# Mutating a minibinder against an Acidobacteriota response regulator

The starting design is an 82-residue minibinder that lays its β-sheet against a response regulator from an Acidobacteriota bacterium. The target sequence may be one domain of that protein.

Target: MGLRPSGCLLGRRRGSSVMERPTVLLVEDNRLLRWCVSCALNSGGCSVLAPETVEEALRLMPGQKFNVLVTDCRLTDGHDGFEILARIREQYPQISSILISAESDPQLTMRAQQAGFNVIIEKPCPVAEIVGAVHALAGVTP

Starting design: MEREYGDVKVSLEDRRDSDGDEIIVVVVVFPDFLQELTFKREEFSPRRAFSRLLSRLSRYRGVSRRDIRDAARLLRELIEER

The two are predicted to dock like this:
């Protein structure tokens, strides 16, 4: 007969006995895309912060921990995904990152890799591809 | 501007890209995938928009002909309202 100790410590270990949900910063200024990608990520087991503006994204970064950045290549008001990556790396130098781009531009792919994006996903795309890339980058792949 | 019908959602927006050029962005959302089309304002026309939408969607077997038809109808309505 096993005795259970008072205040069992086995349940205290966060992340070691329960898979952590990847935490995603989604920077997408189109409302439908932001909604669509957020829903897919949430349904796919991710925690998503999806600010409506680039300025809000930059404001929220200091108070949050993120595993993965997902950003559109083109953003409004003179911003782009390359700028977002550069700024987030000031706080999270090793953040994993996904660039979502308009169809087919091989020079963009090379440029994105040189800037440090880990994955480039071209539109049109299945939403499952984005979810799969997030999990792969968050280290949930064996 | 957005419209939806059934499982299809479409938006049409006038925006500016990072170089300051005026662009028009069309987003189409289906249950299982998303698409975005971007046009320079001077290149945008209903004919070109429909042609690119149909060309892109015809490559995906998970998109039904009904969904394609609904997307085209919604885009037409948005263009006419604009």
């Amino acid at each position: 007969m096993g005795l259970r100790p008072s205040g069992c410590l086995l349940g205290r270990r966060r992340g070691s006995s329960v898979m952590e949900r990847p935490t995603v910063l989604l920077v997408e200024d189109n409302r439908l895309l932001r909604w669509c990608v957020s829903c897919a990520l949430n349904s796919g087991g991710c925690s998503v912060l999806a600010p409506e503006t680039v300025e809000e994204a930059l404001r929220l970064m200091p108070g949050q921990k993120f595993n993965v950045l997902v950003t559109d290549c083109r953003l409004t008001d003179g911003h782009d995904g390359f700028e977002i990556l550069a700024r987030i790396r000031e706080q999270y130098p090793q953040i994993s990152s996904i660039l979502i781009s308009a169809e087919s531009d091989p020079q963009l792919t090379m440029r994105a890799q040189q800037a440090g994006f880990n994955v480039i996903i071209e539109k049109p795309c299945p939403v499952a591809e984005i979810v799969g890339a997030v999990h792969a980058l968050a280290g949930v792949t064996p | 501007m957005e419209r939806e019908y059934g499982d299809v959602k479409v938006s049409l927006e006038d925006r500016r890209d990072s170089d300051g050029d005026e662009i028009i962005v069309v987003v189409v959302v289906f249950p299982d995938f998303l698409q975005e089309l971007t046009f320079k304002r001077e290149e945008f026309s209903p004919r070109r928009a429909f042609s690119r939408l149909l060309s892109r969607l015809s490559r995906y077997r998970g998109v039904s002909r009904r969904d394609i038809r609904d997307a085209a109808r919604l885009l037409r309505e948005l263009i006419e309202e604009r």

Binder strands 2 and 3 cover the target helix carrying L32, L33 and C36. Strand 4 and the loop before it run alongside the target's K123–V127 stretch, joined to it by backbone hydrogen bonds. The binder's E2, R15, E36 and R56 form salt bridges with the target's R31, D29, K123 and E103, respectively.

All structures and binding effects here are computed, and none is a laboratory measurement. Each mutant is made from the best design so far, called the incumbent, and compared with it.

## 1. L34H

Here L34H sharply lowers predicted binding. The binder's L34, on strand 4, nestles among target L33, C36, K123, C125 and V127, and its backbone hydrogen-bonds to C125. With histidine, the complex cannot be modelled with confidence. A polar ring probably suits this largely hydrophobic pocket poorly, and leucine stays.

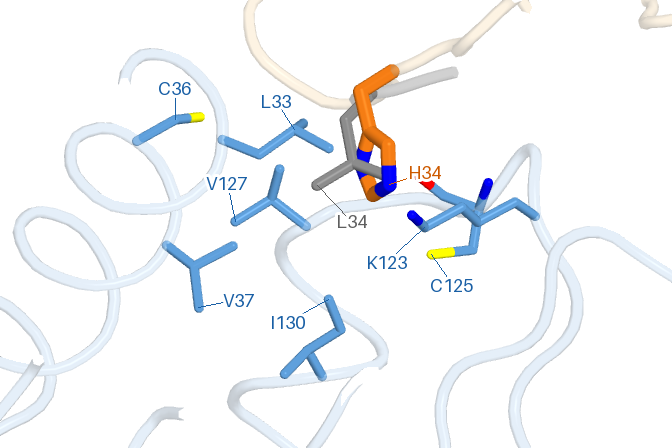
L34H among target L33, C36, K123, C125 and V127, with the old side chain gray, the new one orange and target residues blue. Here and below, any dashes link polar atoms that lie close in one sampled model; only those that persist from model to model count as bonds in the text.

## 2. S11T

The S11T mutant shows much weaker predicted binding. On strand 2, the binder's serine hydrogen-bonds to target N30 and rests against target L32. Threonine keeps the L32 contact but lacks the hydrogen bond, and binder E2 loses touch with L32. The added methyl group may fit badly here, and the mutation is dropped.

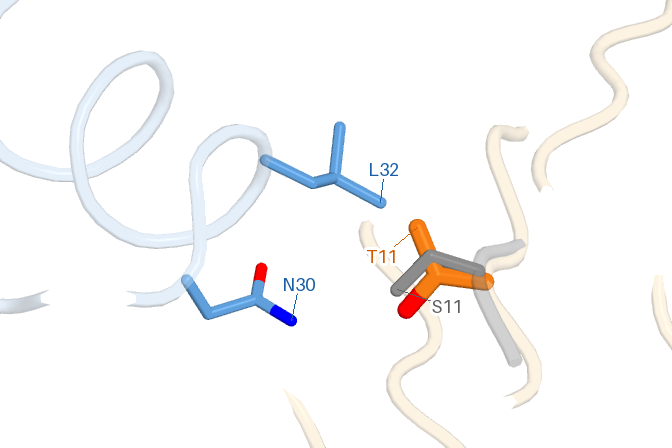
S11T beside target N30 and L32.

## 3. D32H

The computed effect of D32H on binding is neutral. This binder loop residue makes a backbone-to-backbone hydrogen bond with target V127, and histidine makes it just as aspartate does. A main-chain contact can survive a change of side chain, which likely explains the tolerance. The incumbent keeps D32.

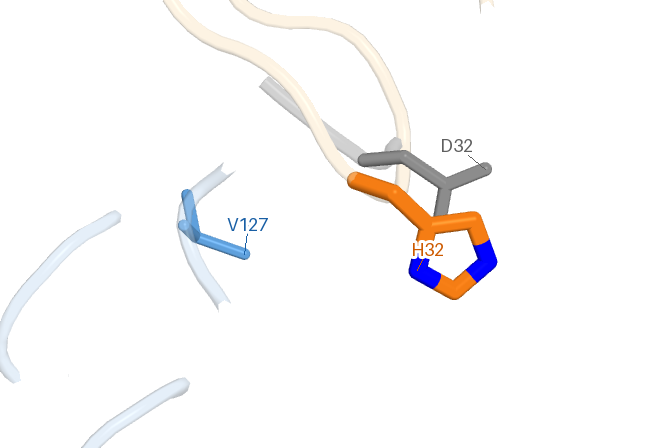
D32H next to target V127.

## 4. R56N

R56N leaves predicted affinity about where it was. The arginine, on binder helix 1, forms a salt bridge with target E103. The shorter, uncharged asparagine makes no lasting contact with the target, and binder E2 also slips off target L32. The salt bridge appears to contribute little, though with no gain the incumbent stands.

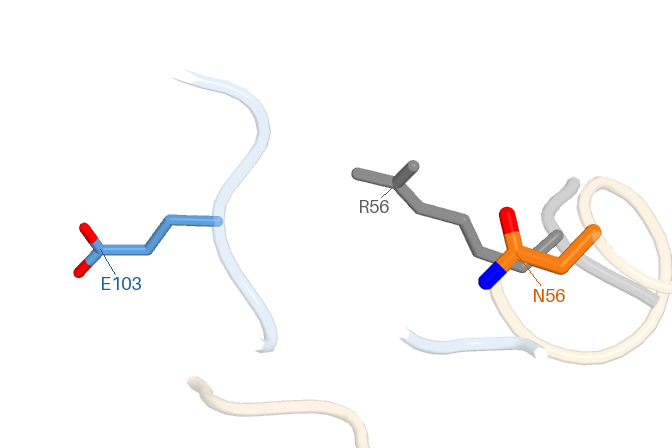
R56N near target E103.

## 5. Q35T

For Q35T, predicted affinity improves on the incumbent. Glutamine and threonine alike lie against target P124 from binder strand 4, so the contacts do not explain the gain. One possibility is that threonine, a β-branched residue that favors strands, steadies this edge of the sheet. The mutant becomes the incumbent.

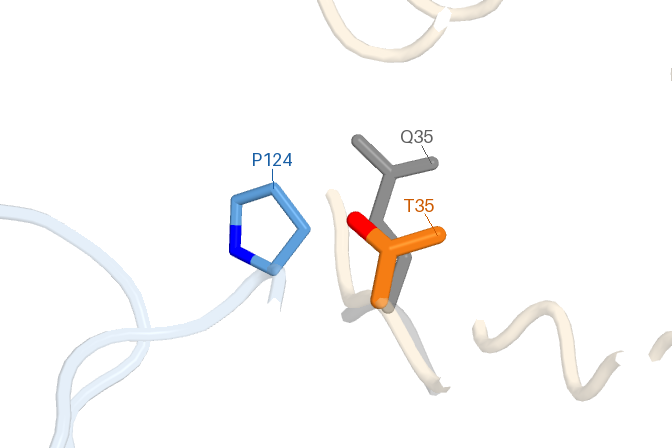
Q35T against target P124.

## 6. Y60H

Here Y60H holds predicted binding steady. In the incumbent, this binder loop tyrosine leans on target P124, and histidine does the same. A smaller, more polar ring seems sufficient to cover the proline, but it offers no advantage and is not kept.

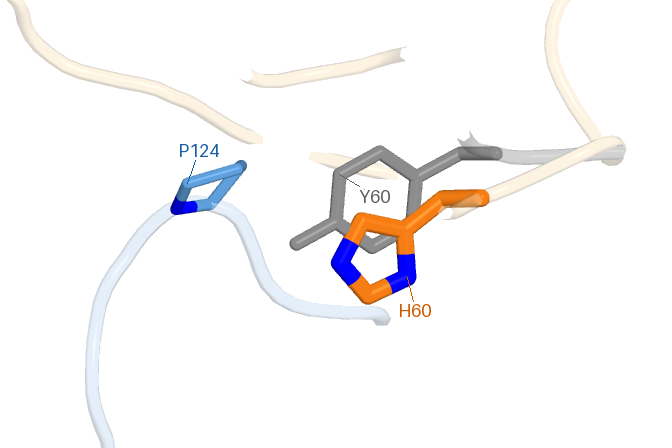
Y60H against target P124.

## 7. V29F

The V29F mutant shows a steep fall in predicted binding. The binder's V29 points from strand 3 toward L32 and C36 on the target helix. Phenylalanine leaves the binder without a reliably modelled position on the target. It is hydrophobic like valine, so the likely problem is too much bulk in a snug space. Valine stays.

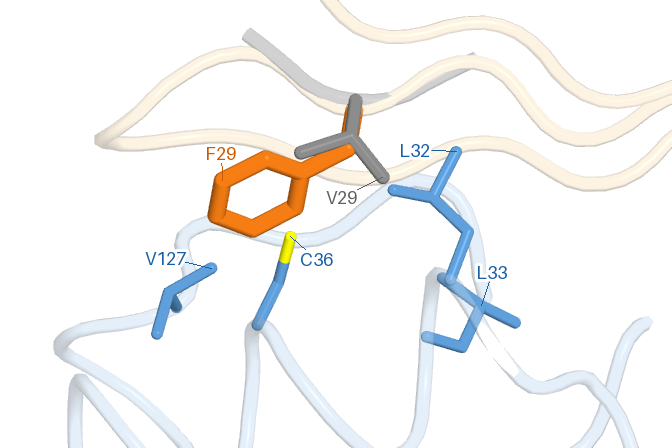
V29F facing target L32, L33, C36 and V127.

## 8. V10I

V10I has a neutral effect on computed binding. The binder's valine, on strand 2, only grazes target L32, and isoleucine comes no closer to a real contact. The extra carbon apparently finds no useful target surface, and the incumbent is unchanged.

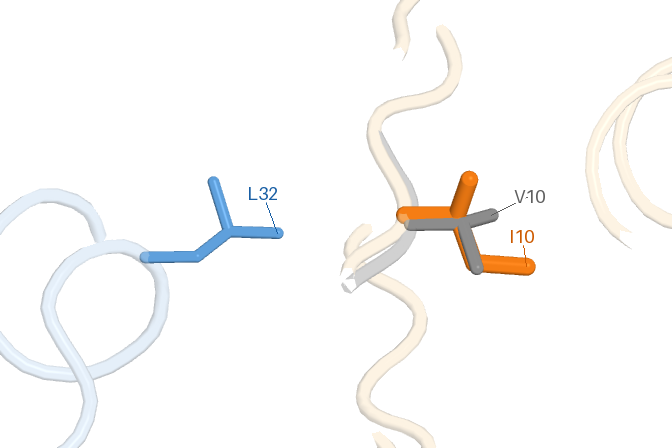
V10I near target L32.

## 9. Y60M

With Y60M, predicted affinity stays about the same. Methionine takes over the binder tyrosine's contact with target P124, and binder R56 now touches that proline too. A flexible nonpolar chain seems to serve as well as an aromatic ring in this design. Tyrosine is retained.

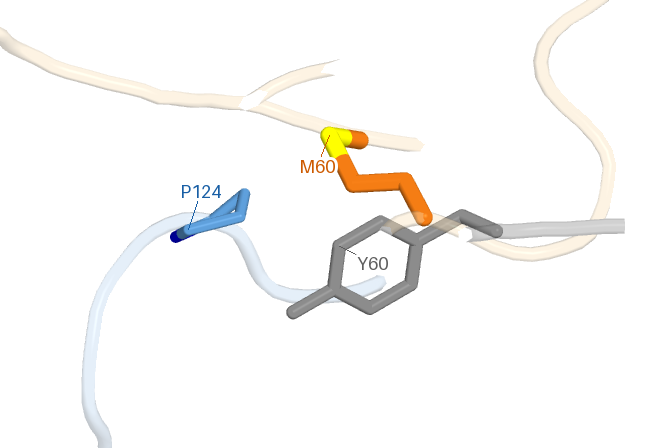
Y60M against target P124.

## 10. S11T

Tried again, now alongside Q35T, S11T falls far below the incumbent in predicted affinity. This time the binder's threonine preserves serine's hydrogen bond to target N30 as well as its contact with target L32. Loss of that bond therefore cannot account for both results. The contacts leave the drop unexplained, though branching close to the backbone may be awkward here. Serine stays.

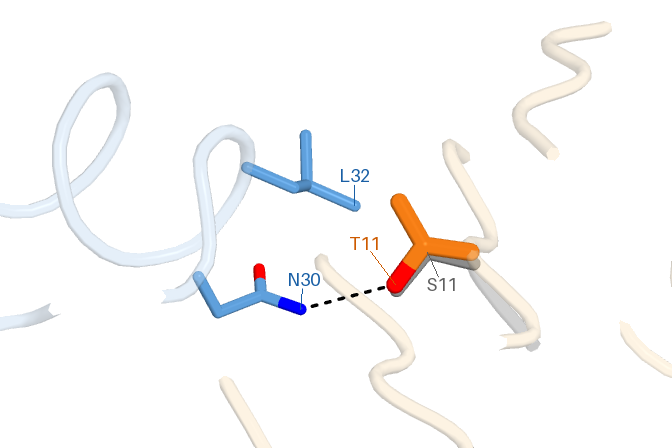
S11T with target N30 and L32, in the design carrying Q35T.

## 11. Y60F

Here Y60F makes no real difference to predicted binding. Phenylalanine sits against target P124 as the binder's tyrosine does, and binder R56 again gains contact with the proline. The hydroxyl looks dispensable at this stage, in line with the histidine and methionine mutants. The incumbent stands.

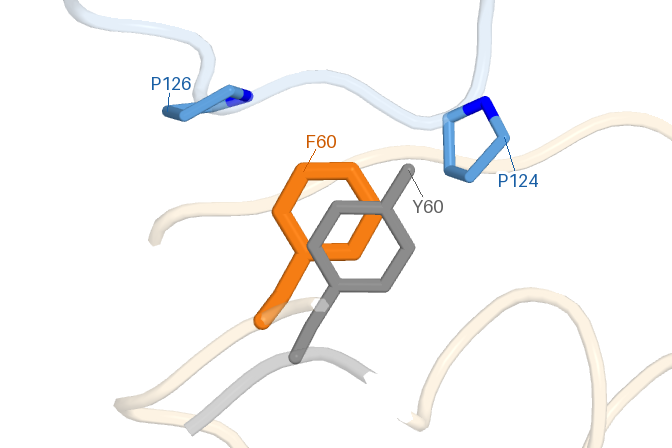
Y60F near target P124 and P126.

## 12. F33S

The F33S mutant shows improved predicted binding. The binder's F33, on strand 4, covers target P124, C125 and P126, whereas serine only brushes C125, P126 and V127. The gains come elsewhere: binder R56 and L57 settle against P124, and R56 adds a hydrogen bond to the backbone of target A102.

Removing the large ring may let helix 1 sit closer to the target, so a side chain with extensive contacts can still be in the way. The mutant, carrying Q35T/F33S, becomes the incumbent.

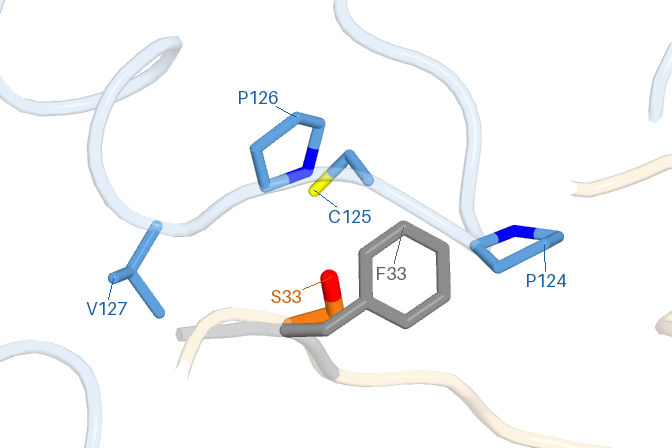
F33S beside target P124, C125, P126 and V127.

## 13. S11D

The predicted effect of S11D on binding is neutral. In the incumbent, the binder's serine hydrogen-bonds to target N30. Aspartate keeps that bond and also touches target L32. Since a larger, charged residue is tolerated, threonine's penalty more plausibly comes from its β-branched shape than from size alone. S11 is retained.

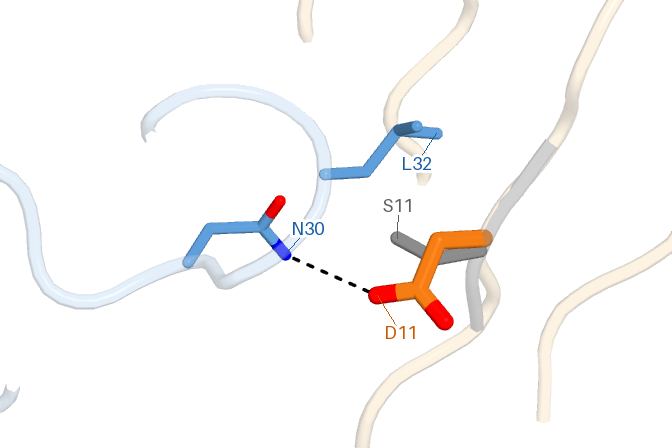
S11D beside target N30 and L32.

## 14. R56E

R56E leaves computed affinity essentially unchanged. The binder's arginine now bonds to the backbone of target A102, pairs with E103 and touches P124. Glutamate keeps only the P124 contact, while binder V27 loses target L32 and binder L57 loses P124. Even reversing the charge has no clear cost, perhaps because water competes for these polar partners. Arginine stays.

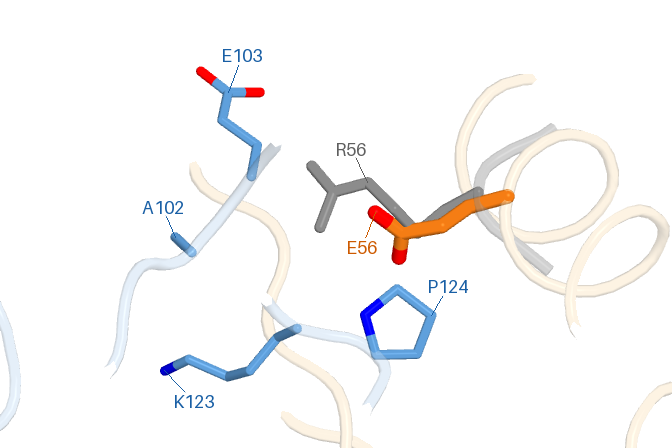
R56E near target A102, E103, K123 and P124.

## 15. R56L

For R56L, predicted affinity is level with the incumbent. Leucine touches target P124 but cannot make arginine's polar bonds to target A102 and E103. Binder L57 loses P124, and binder T38 gains a hydrogen bond to target R74. Position 56 again seems not to need a positive charge, and the incumbent is unchanged.

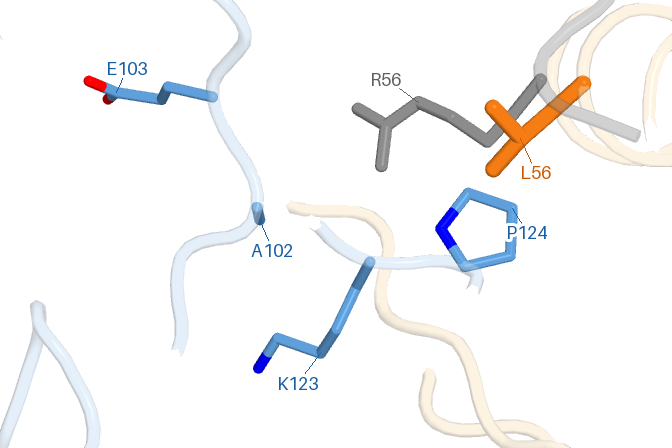
R56L near target A102, E103, K123 and P124.

## 16. E36V

Here E36V greatly reduces predicted binding. From binder strand 4, the glutamate forms a salt bridge with target K123 and touches A102, although it lies close to the target's acidic E28 and D72. Valine touches target L33 and K123 but gives up the salt bridge and the A102 contact. Binder Y60 also loses the hydrogen bond it makes to the target's C125 backbone in the incumbent.

Pairing with the lysine probably outweighs any repulsion from the nearby acids, and glutamate stays.

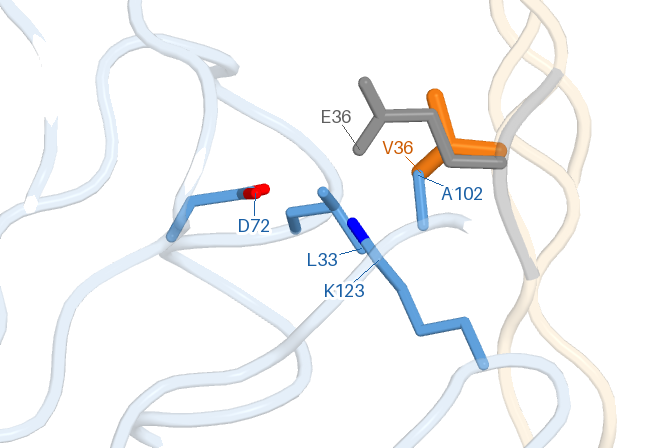
E36V among target L33, D72, A102 and K123.

## 17. T38I

The T38I mutant shows about the same predicted binding. The binder's threonine, on strand 4, just reaches target R74. Isoleucine makes fuller contact with it, while binder V27 loses touch with target L32. Nonpolar contact with a flexible arginine may be worth little, or the changes may cancel. The mutation is not kept.

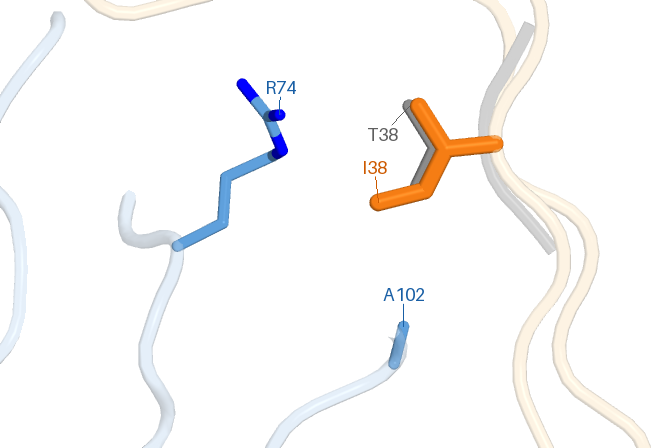
T38I near target R74 and A102.

## 18. R56W

The computed effect of R56W on binding is detrimental. Tryptophan touches target P124 but lacks arginine's bonds to target A102 and E103. Binder L57 and Y60 both come off P124, Y60 loses its hydrogen bond to the target's C125 backbone, and binder E36 gains contact with target L33.

Glutamate and leucine give up the same arginine bonds and the L57 contact without penalty. The likelier cause is therefore the bulky indole displacing Y60. The incumbent stands.

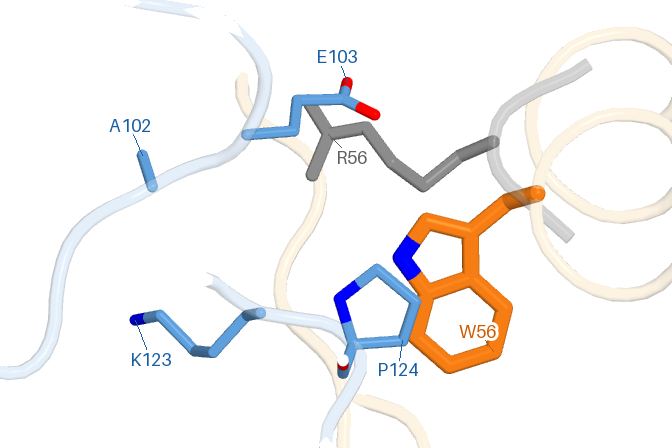
R56W near target A102, E103, K123 and P124.

## The final design

The best design carries Q35T/F33S. Its predicted binding is far better than that of the starting design, and its interface is modelled with confidence.

Final design: MEREYGDVKVSLEDRRDSDGDEIIVVVVVFPDSLTELTFKREEFSPRRAFSRLLSRLSRYRGVSRRDIRDAARLLRELIEER

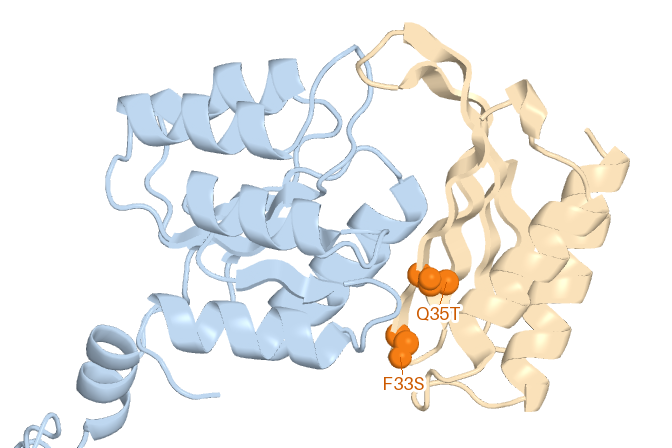
The final complex, with the target pale blue, the binder pale orange and the side chains that differ from the start shown as orange spheres.

## What this target wants

The predictions favor a binder that pairs its backbone with target C125 and V127 and sets well-fitted aliphatic side chains against the target's L32, L33 and C36. Leucine at binder position 34 and valine at 29 fill that role, while histidine at 34 and phenylalanine at 29 are strongly disfavored. Glutamate at binder position 36, paired with target K123, is much preferred to valine. Binder position 11 takes serine or aspartate facing target N30, but not threonine.

Along the target's P124–P126 stretch, the models prefer smaller residues: threonine over glutamine at binder position 35 and serine over phenylalanine at 33. The serine appears to leave room for binder R56, L57 and Y60 to gather around P124. Position 56 accepts varied charge and polarity, but tryptophan is best avoided. Position 60 accepts histidine, methionine or phenylalanine in the design that still has F33, though none is tested alongside S33. The substitutions tried at binder positions 10, 32 and 38 make little predicted difference.